# Shaping a minibinder against a bacterial nucleotidyltransferase domain

Exposed aromatic and aliphatic side chains offer a binder something to bury, but charged neighbors and open backbone make it costly to displace water carelessly. This is the problem posed by our site on a bacterial nucleotidyltransferase domain protein. All structures and effects on binding here come from computation, and none has been measured.

Target sequence: MELLPLSIEEQKLEAIAQEYSIRSIALFGSVLRSDFGPKSDIDILIELSPGRHYSYFDLLDIKSRFEEVFNRKVDLIEKESLRNPYRRKAILSTARTIYADHY

Starting minibinder, 84 residues: GFVFSLEMFFMREGIEVVFREIREEEGLDDVSDEEIRNLADELLESLTPDDFERIQKYIENGESEELFRFLFRLFLFIVKREGQ

At the outset, binder helices 3, 4 and 5 surround a helical patch formed by target Y56, F57, L59 and L60. Each variant is built on, and compared with, the best design so far, called the working design. Residues belong to the binder unless marked as the target's.

## F77->W

Our model suggests that F77->W has little effect on recognition of the target. In helix 5, phenylalanine rests against target Y56, L59, L60 and K63. Tryptophan keeps all but Y56, while K80 loses its salt bridge to target D75. The larger ring seems tolerated without benefit, so phenylalanine stays.

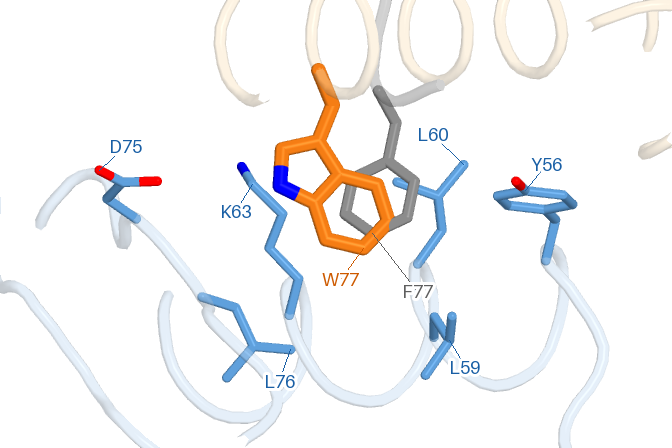
F77->W near target Y56, L59, L60 and K63, with the old side chain gray, the new one orange and target residues blue. Here and below, any dashes link polar atoms that lie close in one sampled model; only those that persist from model to model count as bonds in the text.

## L47->N/R54->Q

Our calculations indicate that L47->N/R54->Q disfavors complex formation. Loop residue L47 and helix 4 residue R54 both cover target F57, and R54 also pairs with target D61. The variant cannot be placed reliably. Lost hydrophobic cover or lost charge could be responsible, and both swaps are dropped.

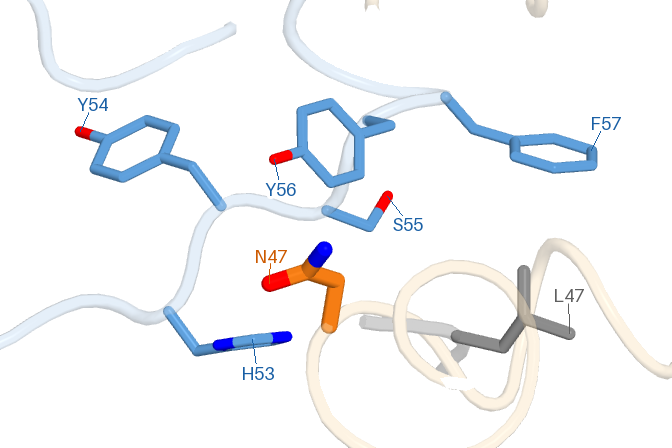
L47->N, laid onto the earlier pose, near target Y56 and F57.

## E42->F/R54->K

For E42->F/R54->K, predicted affinity falls. E42, in helix 3, hydrogen-bonds to target Y56, which phenylalanine cannot do. Lysine keeps the charge at 54 but lacks arginine's flat, far-reaching tip. No dependable complex emerges to separate these effects, and neither swap is kept.

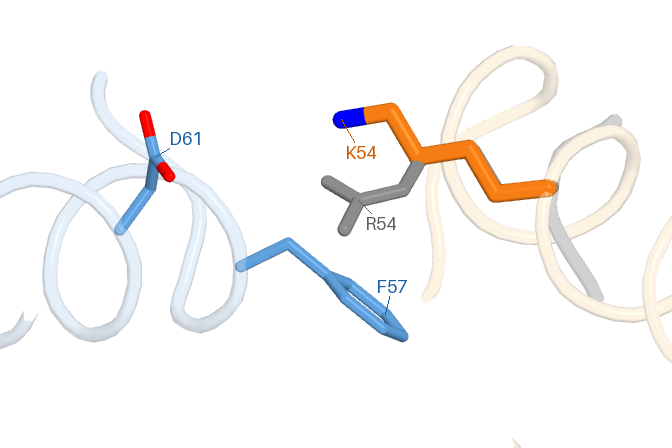
R54->K beside target F57 and D61.

## S46->A/D51->L

With S46->A/D51->L, the binder is predicted to bind less avidly. S46, in helix 3, hydrogen-bonds to target H53 and the backbone of target Y56, while D51, in helix 4, bonds to target S55. The new side chains cannot form hydrogen bonds, which may explain the uncertain binding mode. The pair is discarded.

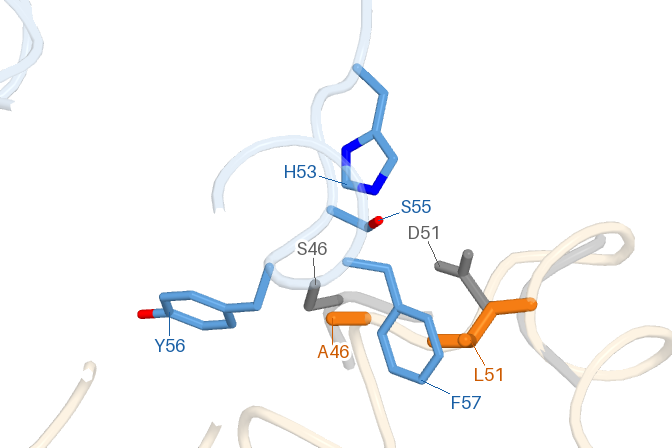
S46->A/D51->L, laid onto the earlier pose, near target H53, S55, Y56 and F57.

## R54->W

The model suggests that R54->W hinders recognition, and it finds no convincing arrangement. Tryptophan could in principle cover target F57, but cannot form a salt bridge with target D61. This lone swap suggests that arginine's combination of packing and charge matters, so R54 stays.

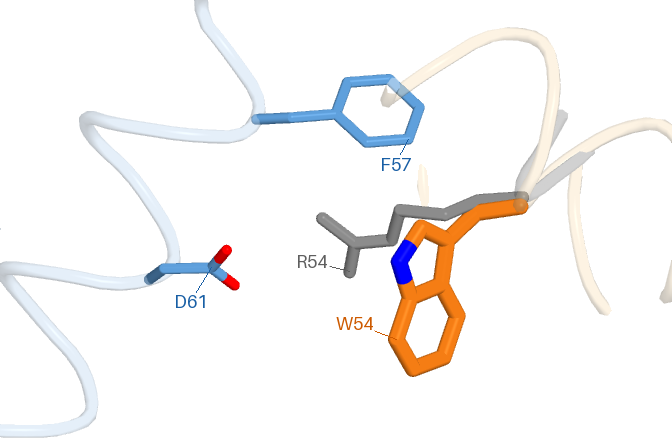
R54->W, laid onto the earlier pose, beside target F57 and D61.

## K80->E/Q84->D

Calculations indicate that K80->E/Q84->D works against complex formation. K80, in helix 5, pairs with target D75, and the terminal Q84 touches target I77 and bonds to target R87. Glutamate at 80 would face a like charge, a plausible liability, though the variant's placement is too uncertain to confirm it. Both are set aside.

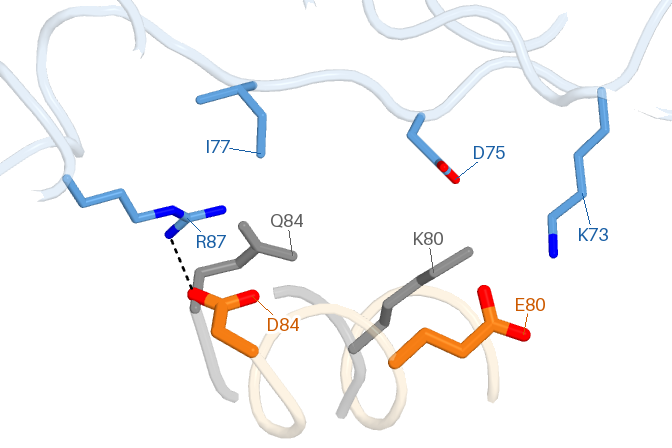
K80->E/Q84->D near target K73, D75, I77 and R87.

## R81->H

Predicted affinity improves with R81->H. In helix 5, arginine packs against and hydrogen-bonds to target Y56, and pairs with target E78. Histidine gives up the salt bridge and lies against target Y56 and S81. Elsewhere, L43 reaches target F57 and E42 leaves target Y56. A compact ring may fit this edge better than a long, flexible chain. H81 enters the working design.

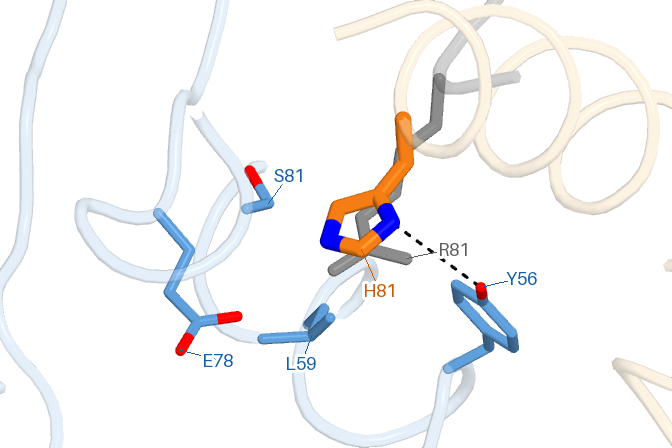
R81->H among target Y56, L59, E78 and S81.

## R73->Y

With R73->Y, the binder is expected to bind far less avidly. This helix 5 arginine lies across target L60 and hydrogen-bonds to target S64. A rigid ring may be unable to do both, although no trustworthy structure is available to check. R73 remains.

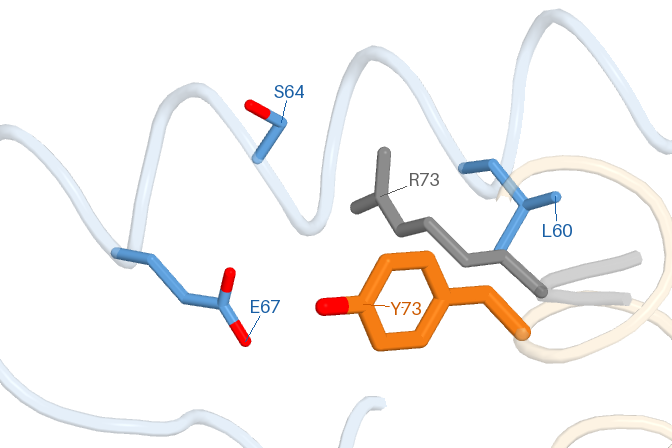
R73->Y near target L60, S64 and E67.

## S46->N/K80->Q

Our model suggests that S46->N/K80->Q greatly hinders recognition. Asparagine enlarges the side chain facing the target backbone around Y56, while glutamine removes the charge paired with target D75. The complex is poorly defined, neither swap can be singled out, and the working design stands.

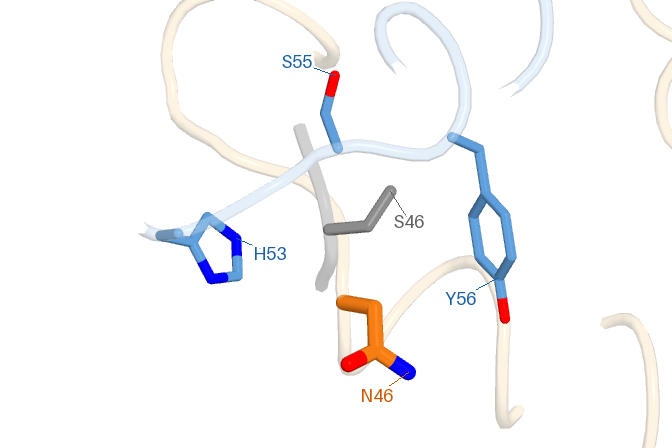
S46->N beside target H53, S55 and Y56.

## F70->M/L74->Y

Our calculations indicate that F70->M/L74->Y strongly disfavors the complex. Both helix 5 residues press on target F57 and L60, and L74 also meets target Y56. Losing one ring while adding a bulky, polar-tipped one probably spoils this close fit. No clear docking results, and the originals stay.

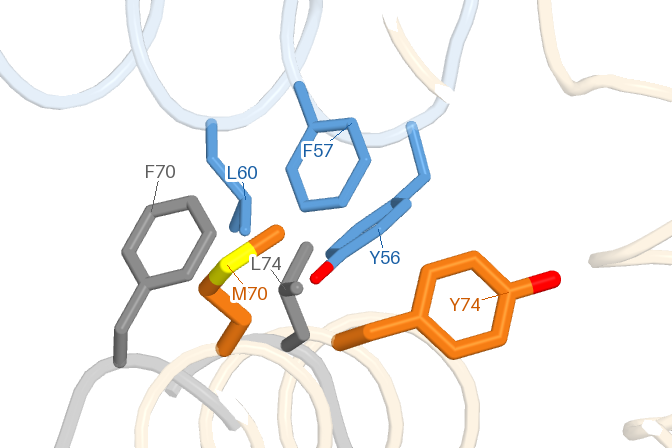
F70->M/L74->Y against target Y56, F57 and L60.

## F10->A/G83->R

For F10->A/G83->R, predicted affinity rises greatly. Neither position, in helices 1 and 5 respectively, holds a steady target contact before or after. S46 even loses its packing on target Y56, and Q84 its bond to target R87, so contacts do not explain the gain. Replacing glycine might steady the helix end, but neither swap is tested alone. Both are carried forward.

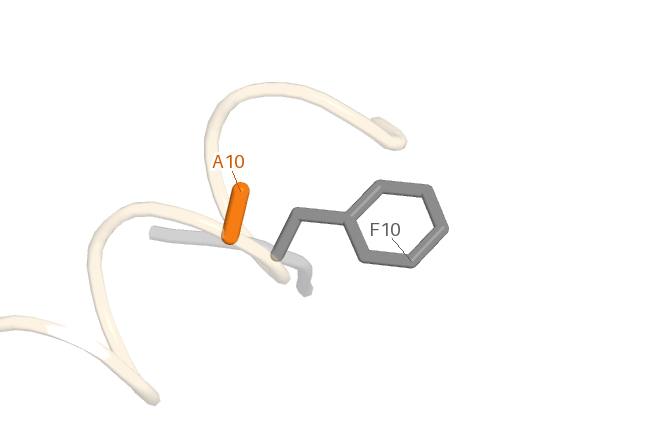
F10->A, with no target residue close enough to draw.

## S46->N/F72->K

With S46->N/F72->K, the binder is predicted to bind more avidly. Asparagine keeps serine's hydrogen bonds to target H53 and Y56, adds one to the backbone of target Y54, and packs on target Y56 as well as S55. Position 72, in helix 5, has no steady target contact either way. L43 leaves target F57, and H81 loses a bond to target Y56.

An amide suits exposed backbone because it both donates and accepts hydrogen bonds. Still, N46 appeared earlier in a poorer variant, with a different partner swap and background, so its own share is uncertain. Both swaps join the working design.

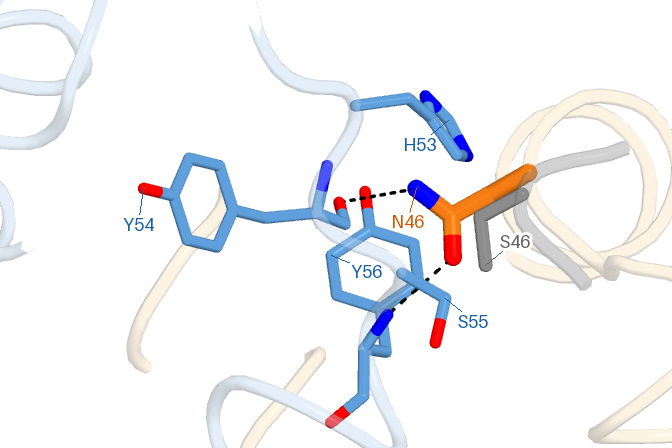
S46->N along target H53, Y54, S55 and Y56.

## I22->V

The model suggests that I22->V severely impairs recognition. Neither residue at this helix 2 position steadily touches the target. Yet N46 loses its bond to target Y54 and F70 leaves target L60, while E42 and L43 gain contact with target Y56. Removing a methyl group may shift the binder's internal packing. Isoleucine stays.

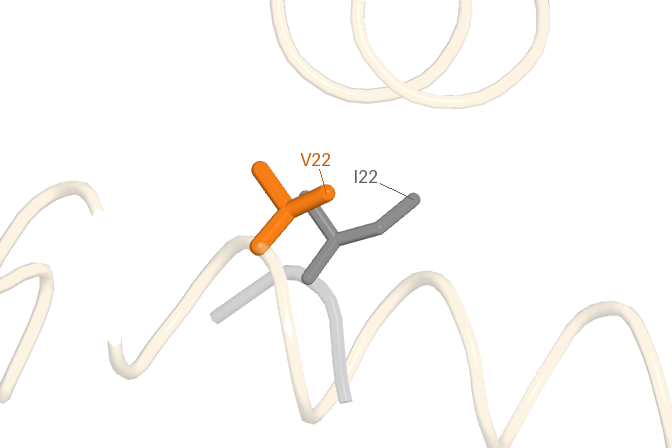
I22->V, with no target residue within drawing range.

## V18->I/Q84->N

Calculations indicate that V18->I/Q84->N weighs heavily against complex formation. V18, in helix 2, lies off the interface. Q84 now rests on target I77, bonds to target S81 and pairs backbone to backbone with target R83. A shorter amide might disturb these contacts, or isoleucine might crowd the fold. The binding mode is unresolved, and neither is adopted.

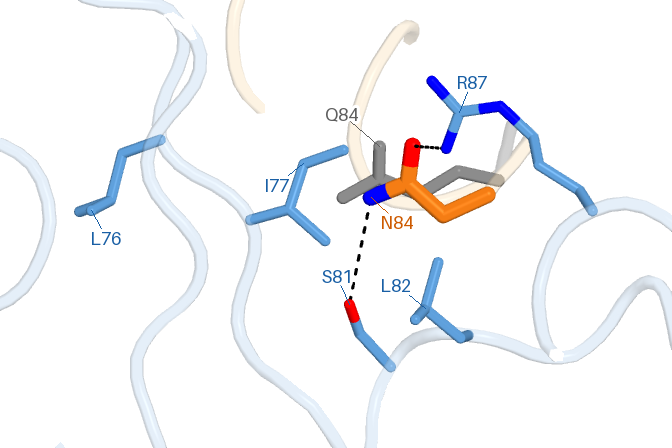
Q84->N near target I77, S81 and R87.

## R73->K/K80->Q

Predicted affinity drops sharply with R73->K/K80->Q. Lysine only grazes target L60, where arginine packed, and glutamine hardly reaches target D75, ending the salt bridge. H81 gains a bond to target E78, but N46 loses its bond to target Y54. Both swaps appear to loosen helix 5's hold, and both are dropped.

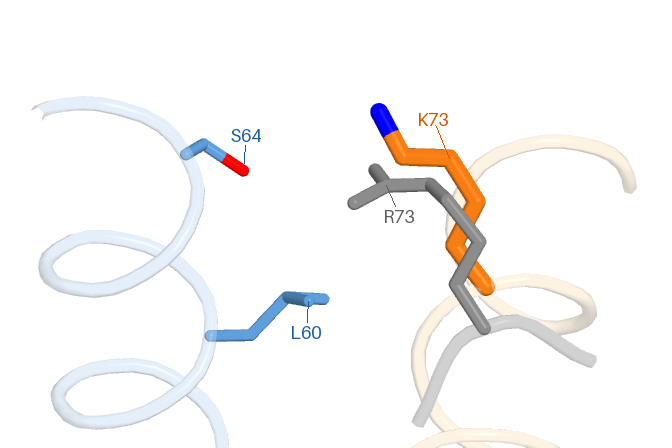
R73->K beside target L60 and S64.

## R73->K/F77->I

With R73->K/F77->I, binding is expected to be much weaker. Both original residues cover target L60, and F77 also spans target Y56, L59 and K63. Isoleucine probably lacks the ring's breadth, though lysine may contribute and the docking is unreliable. The working design is unchanged.

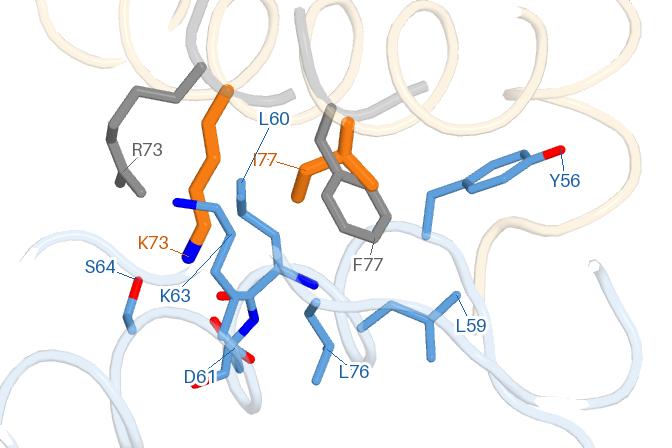
R73->K/F77->I, laid onto the earlier pose, near target Y56, L59, L60 and K63.

## I78->L/Q84->N

Our model suggests that I78->L/Q84->N greatly hinders recognition. In helix 5, leucine touches target Y56 as isoleucine did. N84 trades target I77, S81 and R83 for target R87, while N46 loses target H53, Y54 and S55. New contacts from L43, L47 and D50 apparently fail to compensate. Neither swap is retained.

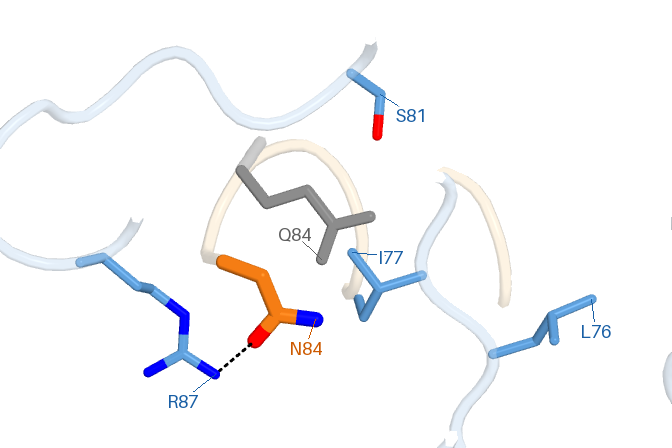
Q84->N among target L76, I77, S81 and R87.

## Q56->K

Our calculations indicate that Q56->K strongly disfavors the complex. This helix 4 position has no lasting target contact with either side chain. R73 slips off target L60, but that hardly explains so large an effect. Glutamine stays.

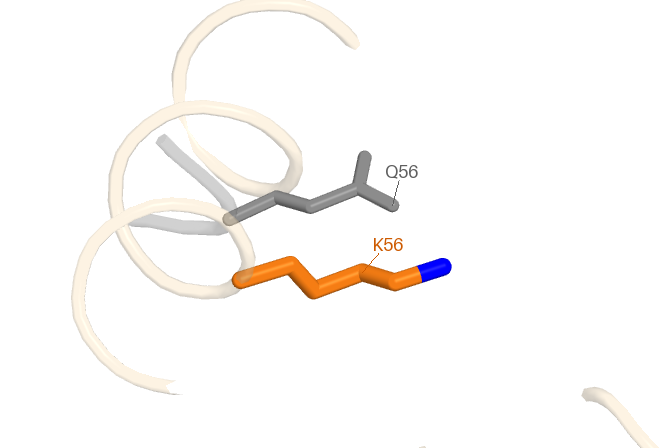
Q56->K, with no target residue near enough to show.

## V3->P/F77->I

For V3->P/F77->I, predicted affinity worsens greatly, and no credible complex forms. V3 lies in the opening loop, off the interface, where proline would restrict the backbone. Isoleucine again removes the ring covering target L59 and L60, making it a suspect, though it is never tested alone. Both are discarded.

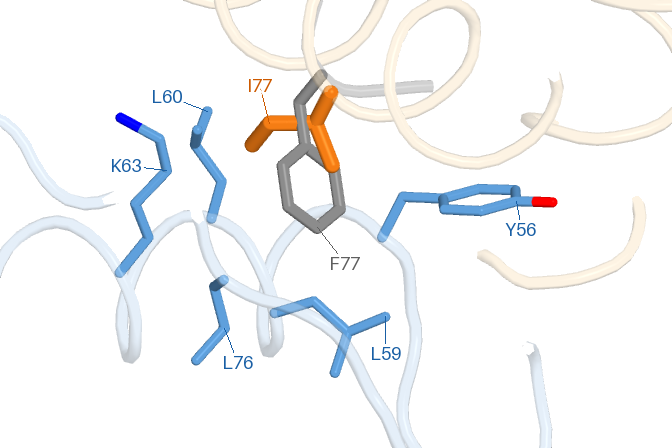
V3->P/F77->I at position 77, laid onto the earlier pose, near target Y56, L59, L60 and K63.

## The resulting design

The best design overall carries F10->A/S46->N/F72->K/R81->H/G83->R. It is predicted to bind far better than the start, with a confidently modelled interface.

Final sequence: GFVFSLEMFAMREGIEVVFREIREEEGLDDVSDEEIRNLADELLENLTPDDFERIQKYIENGESEELFRFLKRLFLFIVKHERQ

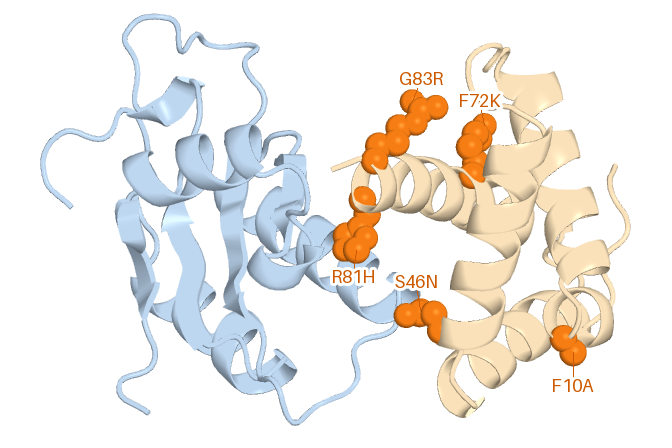
The whole final complex, with the target pale blue, the binder pale orange and side chains that differ from the start as orange spheres.

## What this target wants

The predictions favor hydrophobic cover over target Y56, F57, L59 and L60, supplied by L47, I55, F70, L74, I78 and an aromatic ring at 77. Around it, they favor arginine at 54, spanning target F57 and D61, arginine at 73, over target L60, and lysine at 80, facing target D75.

At the edges, the favored design uses hydrogen-bonding side chains: N46 along the target backbone from Y54 to Y56, D51 at target S55, and Q84 at target S81. Compact H81 packs on target Y56, while E82 bonds to that tyrosine and pairs with target R83.

The predictions argue against replacing R54 or R73, removing the charge at 80, shortening Q84 or reshaping the central hydrophobic residues, although much of that evidence comes from paired swaps. They also caution against treating positions off the interface as free, since even small changes at 22 and 56 carry large predicted costs.